# Editing a minibinder against NirD

The target is NirD, the small subunit of nitrite reductase from Arthrobacter.

Target sequence: MTELILQRPATTRALWVGVCSLDDLEECWGEAALVGHEQIALFRLPERRVYAVGNIDPRTGAAVMARGIVGSRGASPTIASPLHKEVYDLSTGECLSGGEGLRAYPVRCIEGIIEVDVAA

Starting binder sequence: QNKIEEAIEILKEYGVDDYEEYIEIFKENGLDYSEENLINILVHAARWSGDEELLKRIKAVLYR

The predicted pose of the binder on its target:
């Protein structure tokens, strides 16, 4: 079960949308999904960890974050843009250099199905 | 023994060298210099190449 860190105040109503099976994701290789109007990059990491961030690279506007290079800094998983080399925290979306970050979406895995909260 | 060096030699055989730049990105951003991160970089470079046989070879070396 993926542990989710709250990204929004408790008064925000969640809208959980099923996106794909956990088995559809290869470890450390992202996949892009269109969920409503949101283009989302999904990542599966070892130990059934899953993350969802915006697929649009905020620096270039290109839809490429699903192709980012997975890494880590201590316990913090990261994704590096394949185009401009900026690195983002996968759980929070924050840019490590202090620039504009990615939107981070709450994500969970229920009975093998990955769900993303697109209201967050 | 040194599966990282073996994987790098295979990547070079296919003319794939982007992993060098990826390593520098990790260093510049203070990411861990660990075997796990190196494996991720090398597998990613193989996937990015679009060559399925290369990817299969790299995974066979790095994930055994």
């Amino acid at each position: 079960m993926t542990e989710l860190i709250l990204q929004r105040p408790a008064t925000t109503r969640a809208l959980w949308v099923g996106v794909c099976s956990l088995d559809d994701l290869e470890e450390c290789w992202g996949e892009a999904a269109l969920v409503g109007h949101e283009q989302i990059a999904l990542f599966r990491l070892p130990e059934r960890r899953v993350y969802a961030v915006g697929n649009i690279d905020p620096r270039t506007g290109a839809a490429v974050m699903a192709r980012g290079i997975v890494g880590s800094r201590g316990a913090s998983p990261t994704i590096a843009s394949p185009l401009h080399k900026e690195v983002y925290d996968l759980s929070t979306g924050e840019c490590l250099s202090g620039g504009e970050g990615l939107r981070a979406y709450p994500v969970r895995c229920i009975e093998g199905i990955i769900e993303v909260d697109v209201a967050a | 023994q040194n599966k990282i060096e073996e994987a790098i030699e295979i990547l070079k055989e296919y003319g794939v060298d982007d992993y060098e730049e990826y390593i520098e990105i990790f260093k510049e951003n203070g990411l861990d210099y660990s075997e796990e991160n190196l494996i991720n970089i090398l597998v990613h470079a193989a996937r990015w190449s679009g060559d399925e046989e290369l990817l299969k070879r790299i995974k066979a070396v790095l994930y055994r």

All structures and effects on binding described here are computed, not measured.

## 1. H44M

After H44M, the predicted interface with the target is much more stable. In helix 3 of the binder, H44 lies against target W29 and I69 and forms a hydrogen bond to the backbone of target R67. Methionine gives up that bond but keeps the packing. Elsewhere, binder W48 loses contact with target R67, while binder Y22 gains packing against target A80 and hydrogen bonds to the backbone of target S81 and P82.

A flexible, nonpolar side chain probably suits the surface formed by tryptophan and isoleucine better than a polar ring does, and the better seating of Y22 may add to the gain. H44M enters the working design.

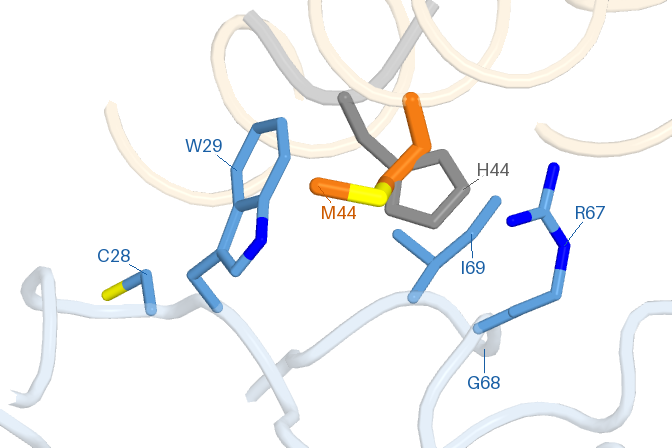
H44M near target W29, R67 and I69, with the old side chain in gray, the new one in orange and target residues in blue. Dashes in these pictures mark polar contacts in a single prediction; a bond that most other predictions lack is treated as absent in the text.

## 2. L31V and N40G

For binding to the target, L31V with N40G is predicted to be strongly detrimental. Binder L31, in the loop between helices 2 and 3, rests on target S72, T78 and V87, which the shorter valine only grazes. In helix 3, binder N40 contacts target C28 and hydrogen-bonds to the backbone of target V70, and glycine does neither.

New contacts from binder D32 to target S72 and from binder R47 to the backbone of target G30 do not compensate. Both edits remove contacts, and glycine may also weaken the helix, so the loss cannot be assigned to either alone. Neither is kept.

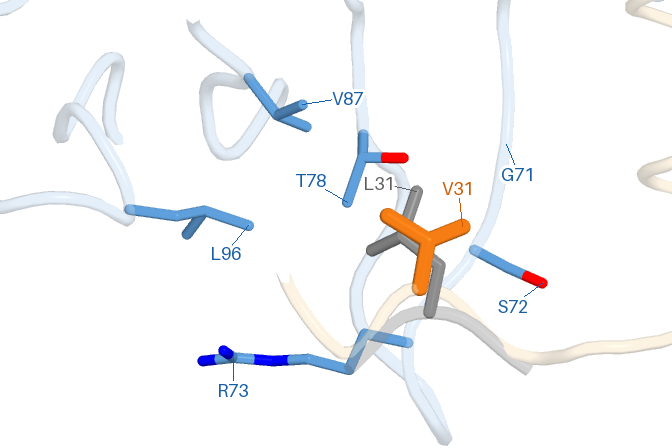
L31V with target S72, T78 and V87.

## 3. Y22M

According to the model, Y22M likely diminishes binding by a wide margin. From helix 2, binder Y22 packs against target I69, A80 and K85 and hydrogen-bonds to the backbone of target S81 and P82. Methionine retains only the I69 contact. Binder L31 also loses target T78, and binder N37 loses its bond to the backbone of target S72.

Tyrosine seems to suit this site because its ring covers nonpolar surface while its hydroxyl reaches exposed backbone. The working design keeps Y22.

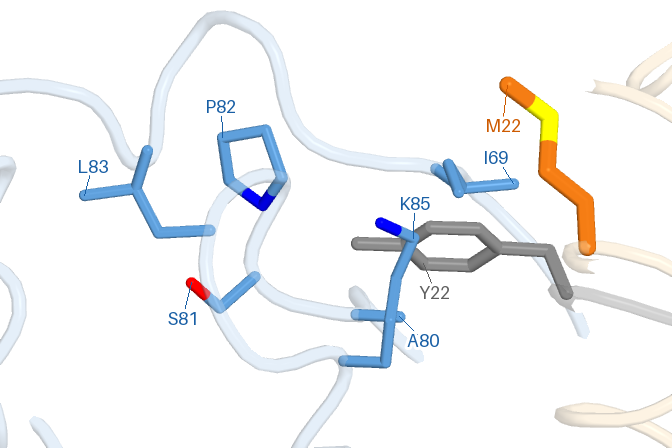
Y22M with target I69, A80, S81, P82 and K85.

## 4. E36L

The E36L form of the binder is expected to grip the target much less tightly. Binder E36, in helix 3, only brushes target P46, and leucine makes a similarly faint contact with target C28. Farther away, binder Y22 loses its packing on target A80 and its bond to the backbone of target S81, and binder L31 loses target T78.

The contacts at position 36 do not explain so large a drop, though the distant losses suggest a shift in how the binder sits. E36 stays.

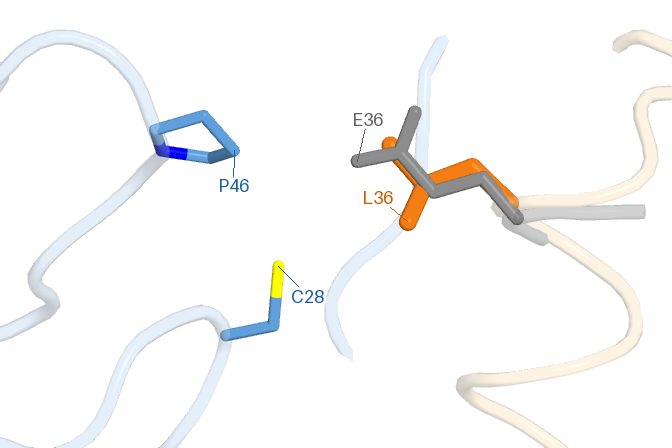
E36L with target C28 and P46.

## 5. E21Y and Y22D

Following E21Y and Y22D, the modelled complex is far less stable. Binder E21, in helix 2, lies against target K85 and forms a salt bridge with it, whereas tyrosine there finds no lasting contact. Aspartate at binder position 22 takes over the salt bridge, but the packing on target I69 and A80 and the backbone hydrogen bonds disappear.

The binder still has an acid beside an aromatic residue, yet their order appears to matter: the ring cannot do the same job from the neighbouring position. Both edits are dropped.

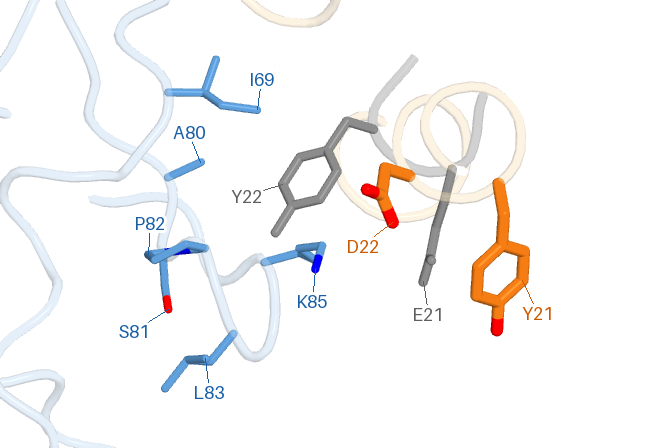
E21Y and Y22D with target I69, A80, S81, P82 and K85.

## 6. N29H and K59R

The predicted change in binding for N29H with K59R is an increase. At the end of helix 2, binder N29 touches target V87, and histidine extends that contact to target L96. In helix 4, arginine preserves the salt bridge from binder K59 to target E26, though the lysine's packing on target W29 is lost. Binder L31 also loses target T78.

The broader coverage of nonpolar surface by the histidine ring is a plausible source of the gain, but this variant does not separate the edits. Both join the working design.

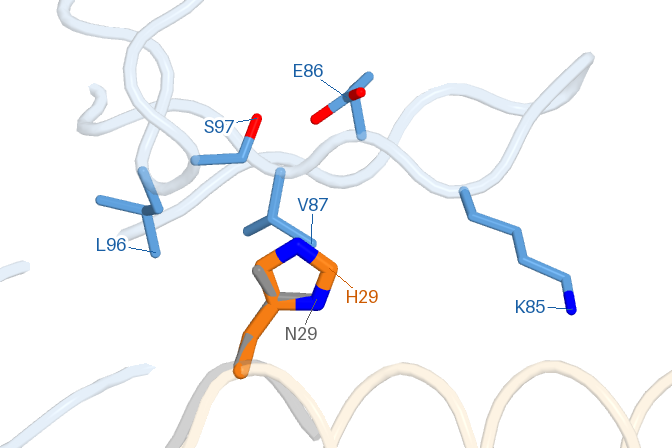
N29H with target V87 and L96.

## 7. F26M and G30Y

With F26M and G30Y, the computed interface is much less stable. Binder F26, in helix 2, sits on target I69 and G71, while methionine makes no consistent contact. In the following loop, binder G30 scarcely reaches target R73, and tyrosine adds packing on target L96 and S97. Binder L31 gains target G71, but hydrogen bonds from binder Y22 to the backbone of target H84 and from binder D32 to target S72 are lost.

A flat ring may be hard to replace over the backbone exposed at target G71, or the binder loop may need glycine's flexibility. Neither edit is carried forward.

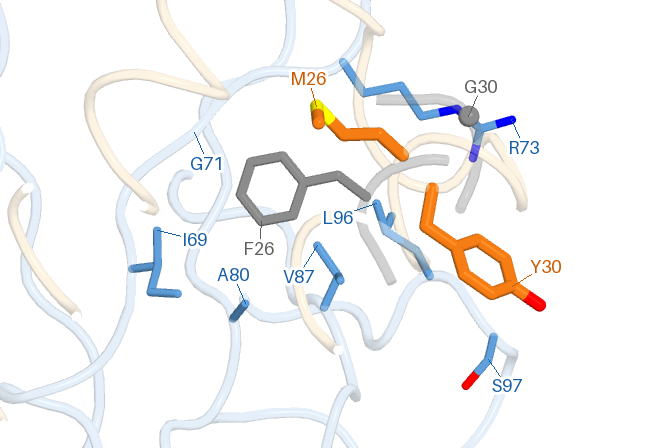
F26M and G30Y with target I69, G71, R73, L96 and S97.

## 8. Y22M and Y63R

For predicted binding, Y22M with Y63R is severely detrimental. In the working design, binder Y22 now rests on target I69 and A80 and bonds to the backbone of target S81 and H84. Binder Y63, in helix 4, has no persistent contact with the target.

The variant cannot be placed reliably on the target, so its new contacts are unknown. Variant 3 makes the loss of Y22 the likelier cause, although Y63R could contribute. Both tyrosines remain.

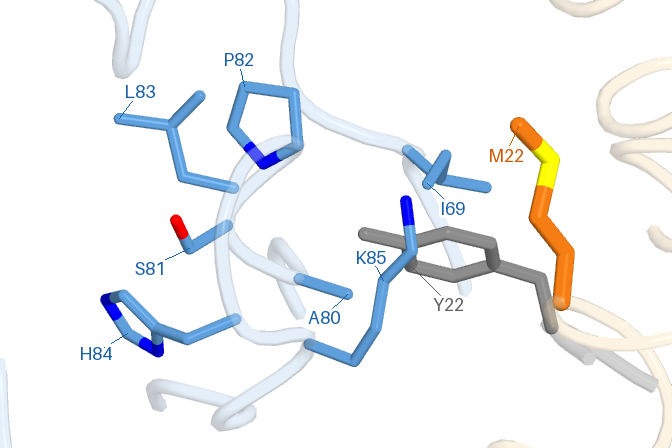
Y22M with target I69, A80, S81 and H84.

## 9. Y22M

The model indicates that Y22M alone likely diminishes binding greatly. Again, no dependable bound arrangement emerges once binder Y22 is taken from its site at target I69, A80, S81 and H84.

This edit is therefore enough to produce a large loss without Y63R, whose own effect remains unknown. Methionine's nonpolar character apparently cannot stand in for a ring and a hydroxyl. The working design is unchanged.

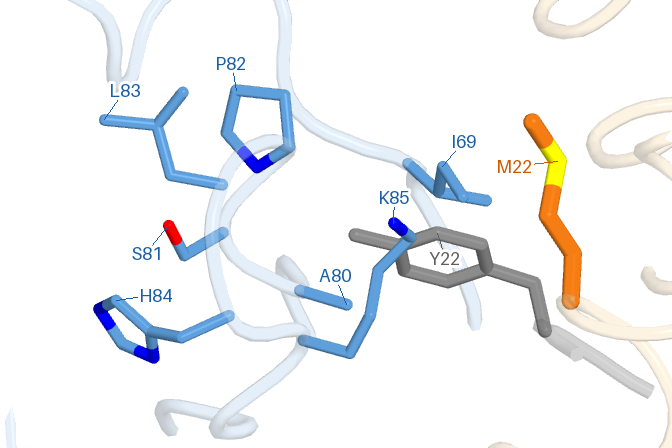
Y22M beside target I69, A80, S81, P82 and H84.

## 10. H29G

The H29G form is predicted to hold the target far less tightly. Binder H29 lies against target V87 and L96, while glycine has only glancing contact with target R73 and L96. Binder Y22 also loses its bond to the backbone of target H84, binder V43 loses target W29, and binder R47 loses its packing on target R67.

Removing the side chain probably uncovers the nonpolar patch and may loosen the end of helix 2. H29 is retained.

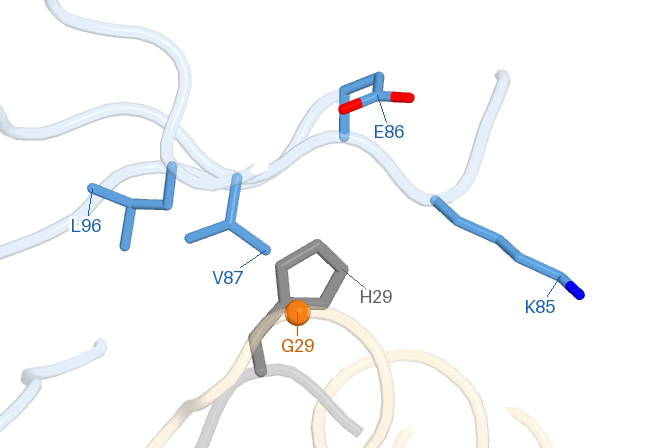
H29G with target V87 and L96.

## 11. I25V and Y33L

Following I25V and Y33L, the complex is predicted to be more stable. In helix 2, binder V25 packs against target K85 as isoleucine does. Binder position 33, in the loop, makes no sustained target contact with either side chain. Binder E21 regains its packing and salt bridge with target K85, while binder N37 loses its bond to the backbone of target S72.

The smaller valine may leave room for the charged pair to meet, but an indirect effect of Y33L on the loop is also possible. Both edits enter the working design.

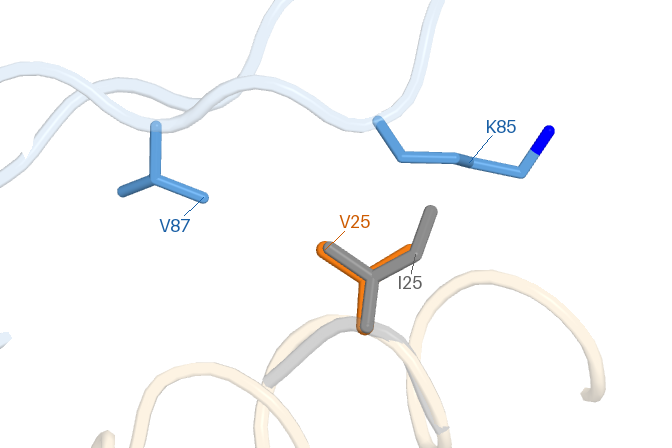
I25V with target K85 and V87.

## 12. R59Y

The computed change in binding for R59Y is a large decrease. The salt bridge between binder R59 and target E26 becomes a hydrogen bond from tyrosine. Binder R47 picks up a salt bridge to target E26, and binder H29 and N37 gain bonds to the target backbone. However, binder D32 loses a hydrogen bond to target S72, and binder I41 and V43 lose their packing on target I69 and W29, respectively.

A flexible, positive side chain seems a better partner for this glutamate, and the rigid ring may disturb the packing of helix 3. R59 stays.

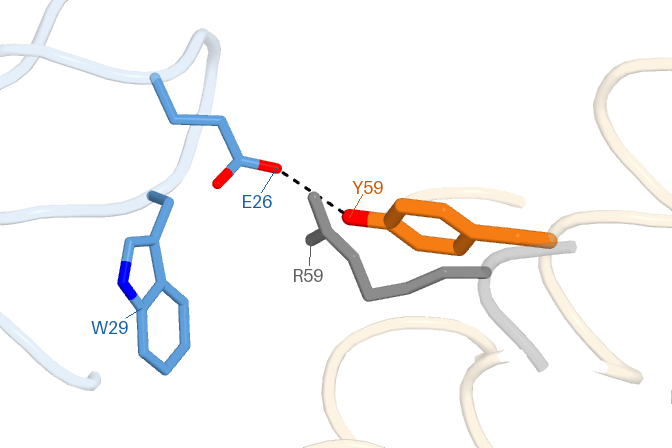
R59Y with target E26 and W29.

## 13. E36M

After E36M, the modelled interface is less stable. Binder E36 only skims target C28 and P46, whereas methionine packs against P46, so the contacts do not account for the decline.

Both leucine and methionine fare worse than glutamate here. One inference is that this edge position benefits from a charged, water-compatible side chain more than from added packing. The edit is not kept.

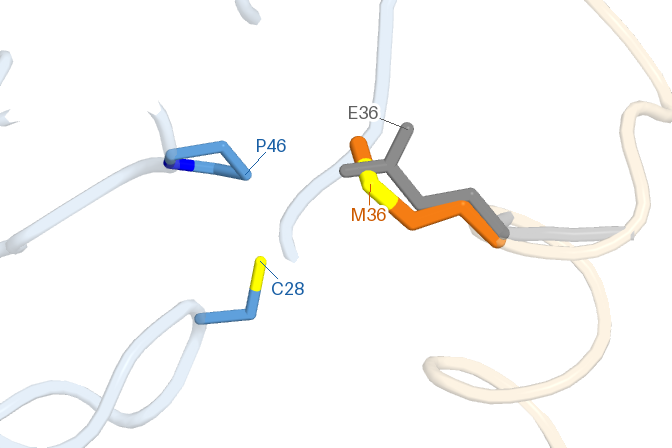
E36M with target C28 and P46.

## 14. H29N

For binding to the target, H29N is expected to be detrimental. Restoring the binder's original asparagine keeps the contact with target V87 but gives up target L96. Binder D32 loses a hydrogen bond to target S72 and its packing on target R73, while binder N37 regains its bond to the S72 backbone.

Because R59 remains in place, this reversal isolates position 29 and suggests that histidine contributes to the gain in variant 6. The working design keeps H29.

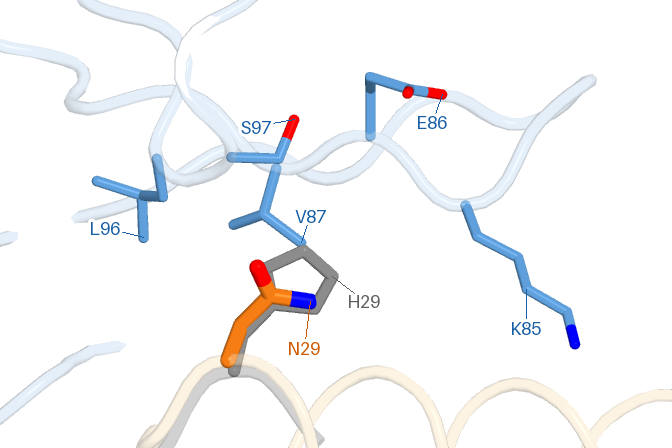
H29N with target V87 and L96.

## 15. D32M

From what the model says, D32M likely weakens binding sharply. In the binder loop, D32 pairs backbone to backbone with target S72, makes further hydrogen bonds to S72 and the backbone of target G74, and lies against target R73. Methionine preserves the backbone pairing and touches G74, but loses the other interactions. Binder Y22 loses its bond to target H84, though it gains packing on target K85, as binder L31 does on target R73.

The short carboxylate probably fastens the loop to this target strand in a way that a nonpolar side chain cannot. D32 is retained.

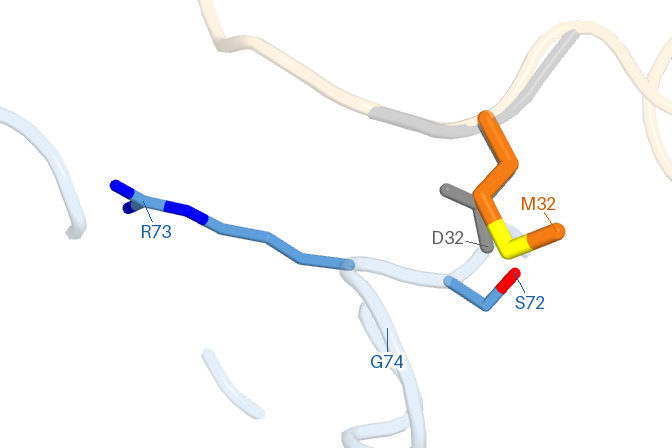
D32M with target S72, R73 and G74.

## 16. L31I and N40V

The binder carrying L31I and N40V is predicted to grip the target far less tightly. In the working design, binder L31 rests on target S72 and V87, and binder N40 contacts target C28 and bonds to the backbone of target V70. The variant's placement is too uncertain for new contacts to be read.

Both new side chains branch close to the backbone, which may fit poorly, and valine cannot supply asparagine's side-chain hydrogen bond. As in variant 2, the two positions cannot be judged separately. Neither edit is kept.

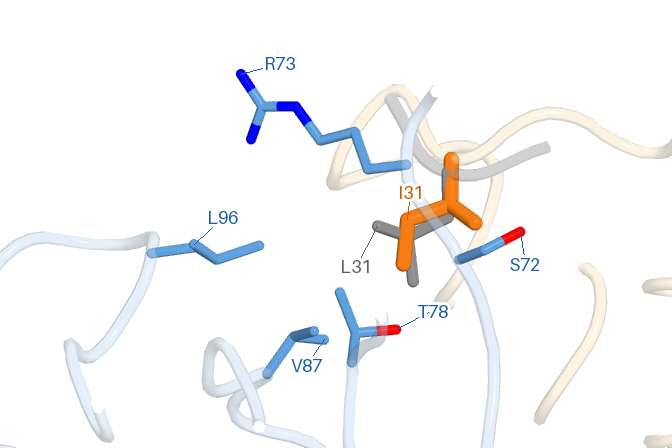
L31I with target S72, T78 and V87.

## The final design and what the target favors

The best design is variant 11, which carries I25V, N29H, Y33L, H44M and K59R. It is predicted to bind far better than the starting binder, and its interface is modelled with confidence.

Final binder sequence: QNKIEEAIEILKEYGVDDYEEYIEVFKEHGLDLSEENLINILVMAARWSGDEELLKRIRAVLYR

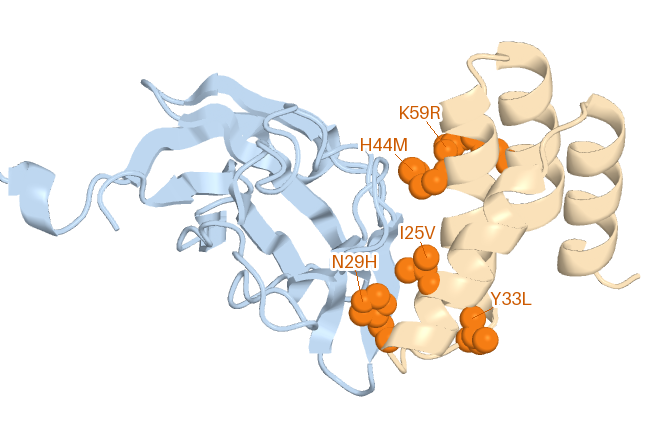
The whole final complex, with the target in pale blue, the binder in pale orange and the side chains that differ from the start as orange spheres.

The predictions favor nonpolar coverage of target W29 and I69. Binder M44 spans both and does much better than histidine, with binder F26, I41, V43, W48 and L55 sharing this surface. They also favor tyrosine at binder position 22, combining packing with hydrogen bonds to the target backbone, and histidine at position 29, reaching target V87 and L96.

Around this packing, the favored design uses specific polar partners: binder D32 for target S72 and G74, binder E21 for target K85, and a positive side chain at binder position 59 for target E26. Binder E21, F26, G30, L31 and N40 are worth preserving, as is the V25 and L33 combination, though the evidence for all of these comes from paired edits.

The predictions argue against removing the ring at binder position 22 or 29, replacing the acid at 32 or 36 with a nonpolar side chain, and trading the positive charge at 59 for tyrosine. They favor added packing where it covers the target's nonpolar patches and leaves these polar partners in place.